The target was the AFG2-interacting ribosome maturation factor (airim) of Danio rerio.

Target sequence: MPGSALLSLQQELRRGFEALKAAKDTFDGGHAECQELVSSLGNLAPQLKALKQVQISETPLSGFPCLQQRLHYKLSLAVDALLAKLAEKMAALQKVWDAFAQQVFTVVQLYEKNTDALDISVCVSRSAVCPSVSDMLEWLQDADRYYRLQLMQSRLLLQTLTPTDLTSMETAPNRWRSVRSARQEERIADALCQVSIFLETE

Starting nanobody, numbered sequentially along its chain: QVQLQESGGGLVQAGGSLRLSCAASGRTKSRYYMGWYRQAPGKEREFVATGSWSGSMYYADSVKGRFTISRDNAKNTVYLQMNSLKPEDTAVYYCAAGSTPERYWEFYSSGSYDYWGQGTQVTVSS

Modelled complex:
Amino acid sequence: MPGSALLSLQQELRRGFEALKAAKDTFDGGHAECQELVSSLGNLAPQLKALKQVQISETPLSGFPCLQQRLHYKLSLAVDALLAKLAEKMAALQKVWDAFAQQVFTVVQLYEKNTDALDISVCVSRSAVCPSVSDMLEWLQDADRYYRLQLMQSRLLLQTLTPTDLTSMETAPNRWRSVRSARQEERIADALCQVSIFLETE
Amino acid sequence: QVQLQESGGGLVQAGGSLRLSCAASGRTKSRYYMGWYRQAPGKEREFVATGSWSGSMYYADSVKGRFTISRDNAKNTVYLQMNSLKPEDTAVYYCAAGSTPERYWEFYSSGSYDYWGQGTQVTVSS
């Protein structure tokens, strides 16, 4: 029955947008927390560069040979700890997004299974209180695509971070910041605002 | 939790060499710093060497130039190559691992390590 297919799709759309609302808050906050950790790596990079290039035997500090080794070891522990924390944060973000992506997949699958029962004019219809099915599907897929790309870019960035590539560490804070798009995140917030009555009318 | 298993100890004549291994298992995805301590009969446990995940190394003065610590992070294993062994190197050698870098000023102290192996005996005869 066409009305039964539409009701099922609307229920899955509600689940999808509730998942998006929750995931967005957690993801954006977690990515910002990673920014602080990446900034700390950026602060350590010039110190490691300077220490790596010093020949203590040719300085007035030649009487303190263990000082350079101890400082280098301390800095390497700090880098290792920050990278470990970043890996844990990224794994947690991946789990949050995997759950949302599964909801988007479910909604799209339900739509595709019912395309014969759903008339195009019904799918593009909108009202003062309910965006069209087509708009809502597009918004969920756009959000999924945005955060999927952001996760991918963030993972690629973290794979370049190593104590042996200090230029990569030094530039990482700016690169991490640039992974986010204020414009795209505003579009997602607008979509959540436009579906707010739809989420509450069931 | 991390479990540490030492191997490679034994009896060797002075001037000889031994290679100790320590394999970590359990929650090994963290970037632990790992090191070696030793305890001779009648003495307190003393620091020997430590290595960071990224490959930085620090040695006690008594073993510098003779001992080398190294790591294989893919195997979660740390090694201690001991050359030019002396009778005073005779001890039980313990592997240790830690993850709290705020204690760097104590990294030569046993309190900086959260996990310990059971030890392997090294005996150097004259």

All structures and binding effects described here are computed predictions, not measurements.

## Trial 1: Arg103 to Asp

Predicted binding by the Arg103 to Asp variant resembled that of the starting design, which remained the current lead. Neither residue made a stable contact with the target from this position in the binder's CDR3 loop. Elsewhere, binder Gly51, Ser52 and Tyr58 gained contacts and Pro101 lost its packing on target Leu77, with no clear net effect.

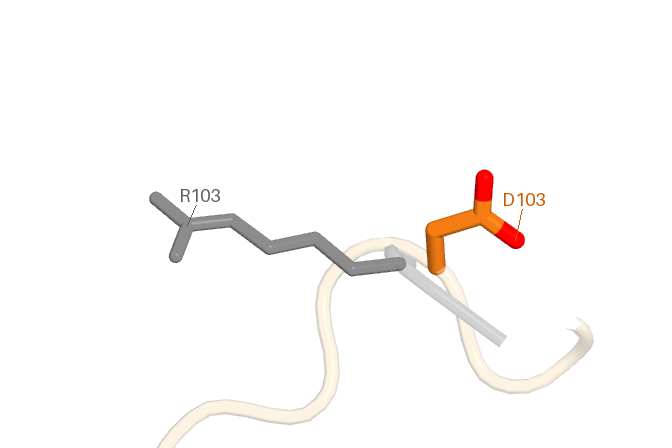
Arg103 (gray) to Asp (orange), with no target residue (blue in other close-ups) near enough to be drawn. The close-ups each come from a single predicted structure, whose polar contacts are dashed; the discussion ignores those that don't recur across predictions.

## Trial 2: Ser52 to Lys

Set against the current lead, the Ser52 to Lys variant showed far inferior predicted binding and was dropped. In CDR2, Ser52 had rested against target Tyr73 and formed a backbone hydrogen bond with it. The lysine variant could not be placed reliably on the target, suggesting that a long, charged side chain did not fit there.

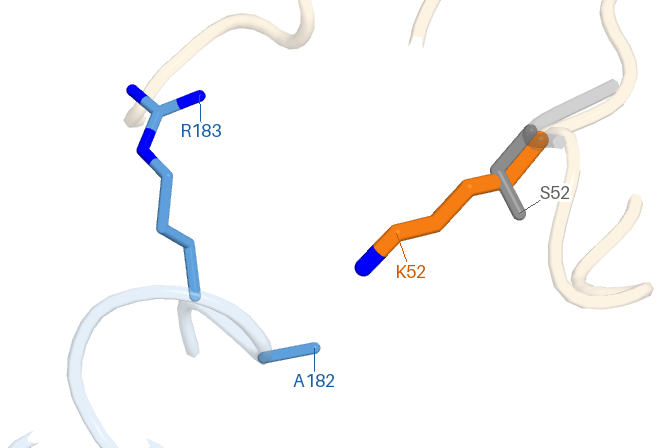
Ser52 to Lys, with the old binder overlaid on the new pose and target Ala182 and Arg183 drawn.

## Trial 3: Arg103 to Met

When Arg103 to Met was introduced into the current lead, modeled binding was essentially unchanged. Unlike arginine, methionine formed a backbone hydrogen bond with target Lys74, and binder Phe107 also packed against that lysine. These additions brought no evident benefit, and the change was not kept.

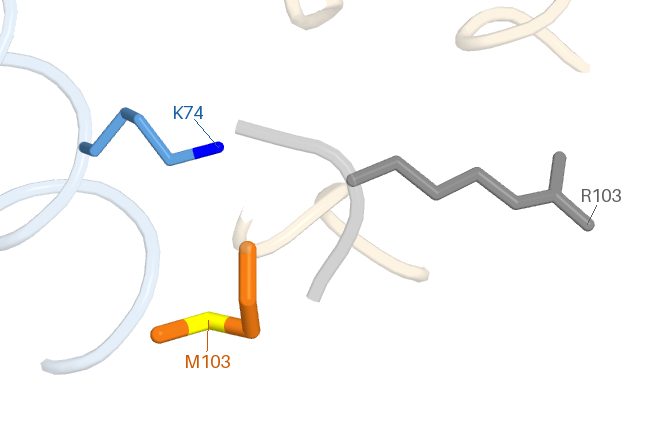
Arg103 to Met beside target Lys74, with the old binder overlaid on the new pose.

## Trial 4: Arg103 to Glu

The binder with Arg103 to Glu was predicted to outbind the current lead and replaced it. Neither residue engaged the target consistently, so the contacts did not explain the gain. A negative charge may suit a helix bearing target Arg70 and Lys74, but aspartate had not helped, so charge alone was not a sufficient explanation.

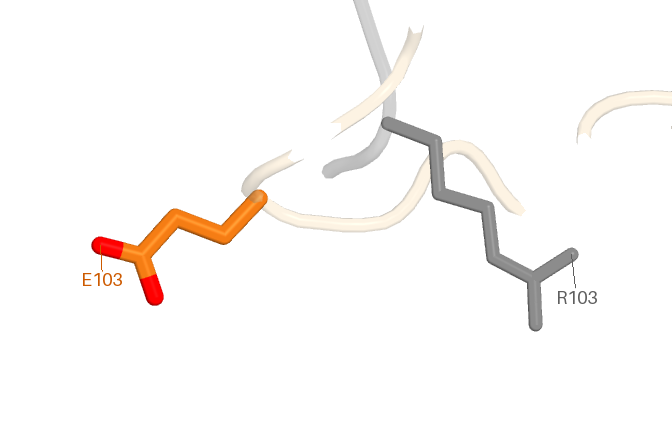
Arg103 to Glu, with the old binder overlaid on the new pose and no target residue near enough to be drawn.

## Trial 5: Phe107 to Met

Changing Phe107 to Met produced weaker predicted binding, and phenylalanine was retained. This CDR3 residue had packed against target Arg70 and Tyr73, whereas methionine reached only Tyr73 and the binder sat differently on the target. The flat ring probably helped to orient the binder by spanning both residues.

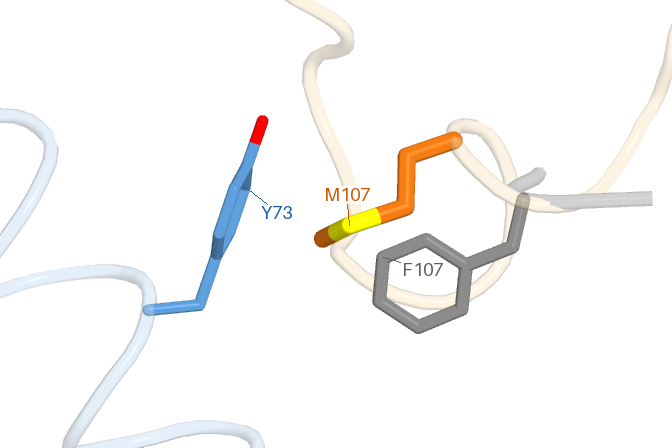
Phe107 to Met beside target Tyr73, with the old binder overlaid on the new pose.

## Trial 6: Trp105 to Met

Computed binding by the Trp105 to Met variant was similar to that of the current lead, which stayed in place. The CDR3 tryptophan had lain against target Tyr73 and Leu77 and made a backbone hydrogen bond with Lys74, while methionine only grazed Lys74. New hydrogen bonds from binder Lys64 to target Gln69 and from binder Glu103 to target Lys74 may have offset the loss.

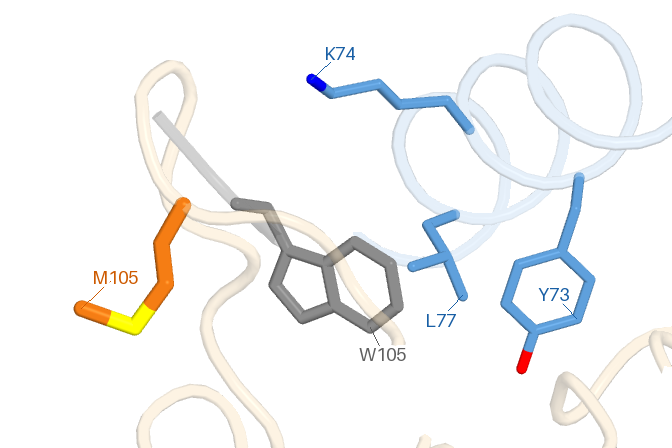
Trp105 to Met, with target Tyr73, Lys74 and Leu77.

## Trial 7: Met57 to Ile

The Met57 to Ile variant was indistinguishable from the current lead in predicted binding and was not carried forward. Both hydrophobic residues only brushed target Tyr73, consistent with a peripheral role for this CDR2 position.

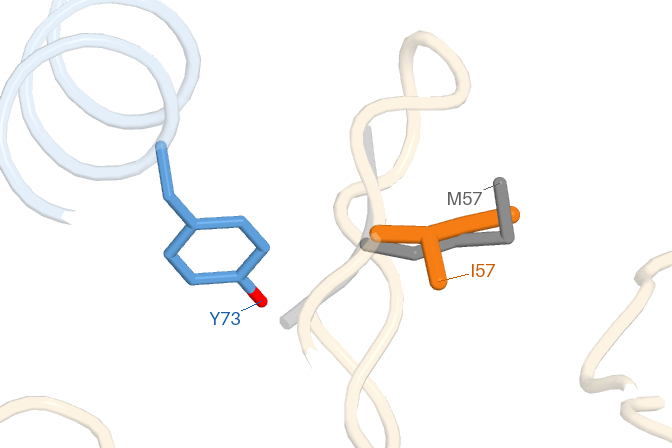
Met57 to Ile, with target Tyr73.

## Trial 8: Trp105 to Phe

When Trp105 to Phe was introduced, predicted binding improved, and the variant became the current lead. Phenylalanine preserved the packing on target Tyr73 and Leu77 and the backbone hydrogen bond with Lys74, which methionine had lost. The unchanged contacts did not account for the gain, although the smaller aromatic ring may have fitted this surface more comfortably.

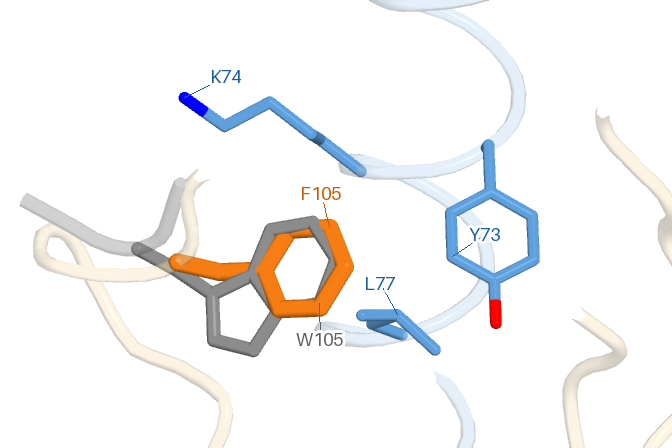
Trp105 to Phe, with target Tyr73, Lys74 and Leu77.

## Trial 9: Glu106 to Trp

The binder with Glu106 to Trp was predicted to underperform the current lead and was set aside. In CDR3, Glu106 had formed a salt bridge with target Lys74. Tryptophan instead packed against target Arg70, Leu71 and Lys74, and, among other shifts, binder Phe105 lost its packing on target Tyr73. The added bulk apparently could not compensate for the lost charge pair and the disturbed neighbors.

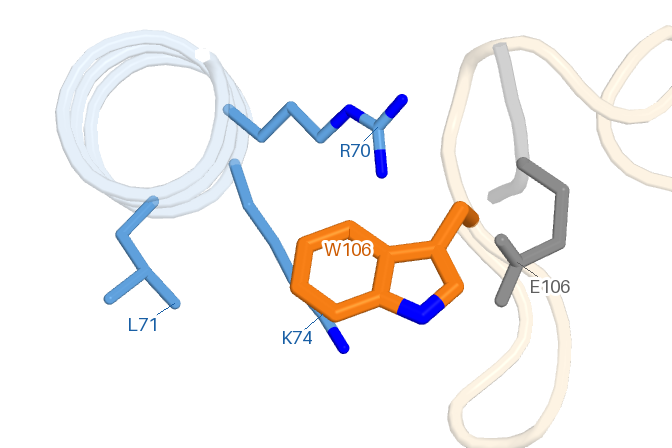
Glu106 to Trp, with target Arg70, Leu71 and Lys74.

## Trial 10: Gly51 to Leu

Changing Gly51 to Leu produced far weaker predicted binding than that of the current lead, and the change was discarded. The CDR2 glycine had made a backbone hydrogen bond with target Tyr73. With leucine, no dependable binding arrangement emerged, so the loss could not be traced to particular contacts.

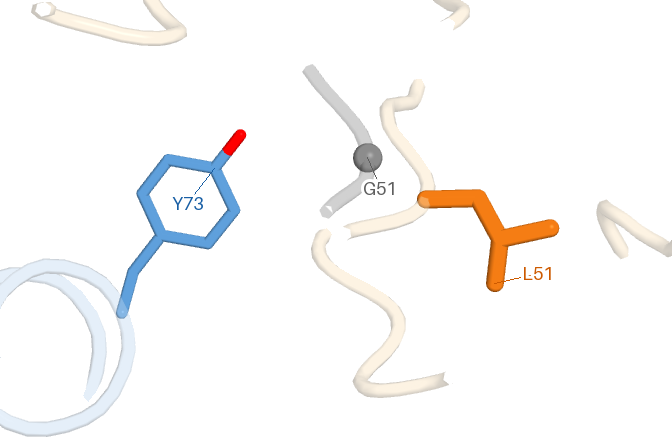
Gly51 to Leu, with target Tyr73.

## Trial 11: Gly51 to Ile

Predicted binding by the Gly51 to Ile variant slightly surpassed that of the current lead, and the change was kept. Isoleucine made only glancing contact with target Tyr73, and binder positions 51 and 52 both lost their backbone hydrogen bonds to it. Meanwhile, binder Ser56 gained a hydrogen bond to target His72, and binder Glu102 a backbone hydrogen bond to target Lys74. Isoleucine branches closer to the backbone than leucine, so their contrasting results probably reflected shape more than size.

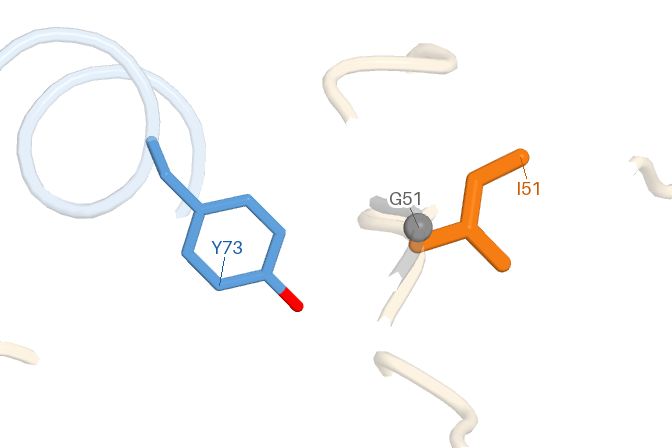
Gly51 to Ile, with target Tyr73.

## Trial 12: Ser52 to Tyr

Compared with the current lead, the Ser52 to Tyr variant was far inferior in modeled binding and was rejected. Serine had packed against target Tyr73 and hydrogen-bonded to Ser76, whereas the tyrosine variant had no well-defined placement. Together with the lysine result, this suggested a site with room for only a small side chain.

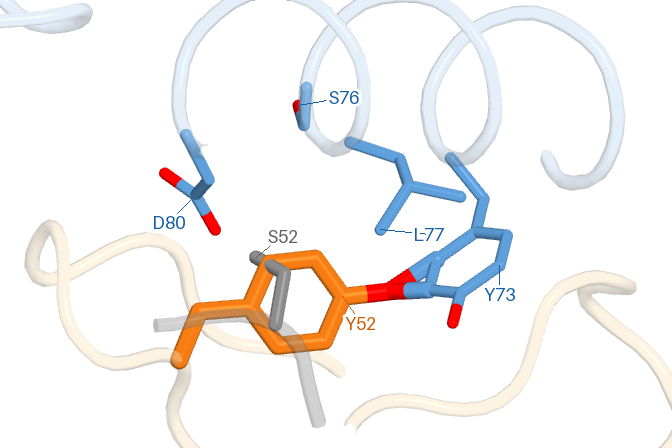
Ser52 to Tyr, with target Tyr73, Ser76, Leu77 and Asp80.

## Trial 13: Glu102 to Asp

Introducing Glu102 to Asp left predicted binding essentially unchanged, and the current lead was retained. The shorter CDR3 side chain no longer packed against target Lys74, but the backbone hydrogen bond to it persisted, as did packing on target Leu77 and Ala78. Either acidic residue therefore appeared adequate.

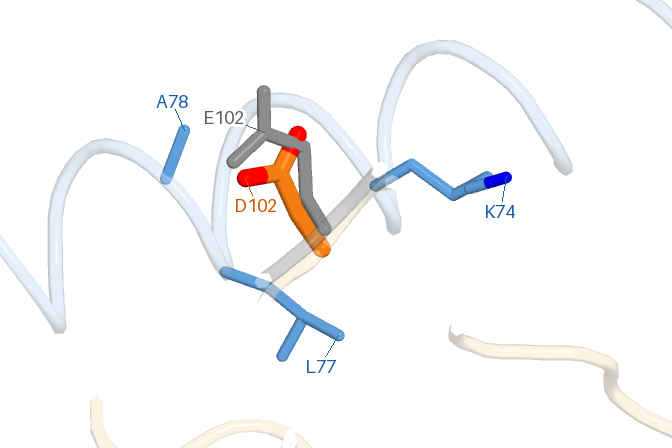
Glu102 to Asp, with target Lys74, Leu77 and Ala78.

## Trial 14: Arg31 to Tyr

The binder with Arg31 to Tyr fell short of the current lead in predicted binding and was not adopted. Both residues packed from CDR1 against target Asp80, Leu83 and Ala84. The decline may have reflected the removal of a positive charge near Asp80, or the loss of binder Glu102's backbone hydrogen bond to target Lys74 and its packing on Ala78.

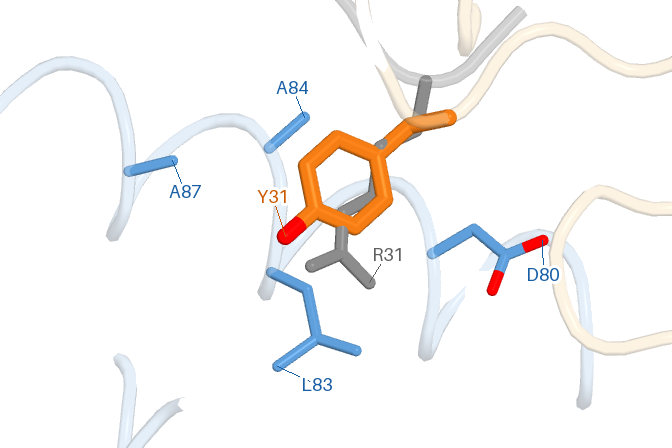
Arg31 to Tyr, with target Asp80, Leu83, Ala84 and Ala87.

## Final design and target preferences

The highest-ranked design combined Gly51 to Ile, Arg103 to Glu and Trp105 to Phe. It was predicted to bind far better than the starting design, and its interface was modeled with moderate confidence.

Final sequence: QVQLQESGGGLVQAGGSLRLSCAASGRTKSRYYMGWYRQAPGKEREFVATISWSGSMYYADSVKGRFTISRDNAKNTVYLQMNSLKPEDTAVYYCAAGSTPEEYFEFYSSGSYDYWGQGTQVTVSS

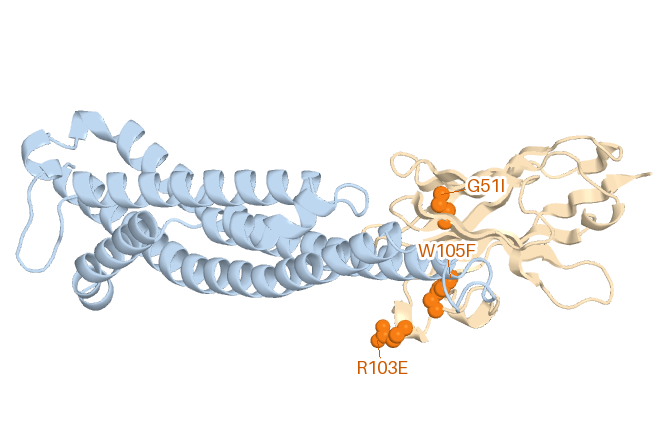
The final complex, with the target in pale blue, the binder in pale orange and the side chains that differ from the start as orange spheres.

The predictions favored a binder that covered the helical target surface from Gln69 to Ala84, particularly Tyr73, Lys74, Leu77 and Asp80. In CDR3, they favored phenylalanine at 105 and 107 against target Tyr73, glutamate at 106 to pair with target Lys74, and either acidic residue at 102. Glutamate was preferred at 103 despite lacking a stable contact. In CDR2, they favored a small serine at 52 and, narrowly, isoleucine over glycine at 51, while in CDR1 arginine was preferred at 31. Binder Tyr33, Thr50, Trp53, Ser54, Ser56 and Tyr58 also formed part of the interface but were not varied.

The predictions weighed most heavily against large side chains at binder position 52 and leucine at 51. They also disfavored methionine at 107, tyrosine at 31 and trading the salt bridge at 106 for aromatic bulk.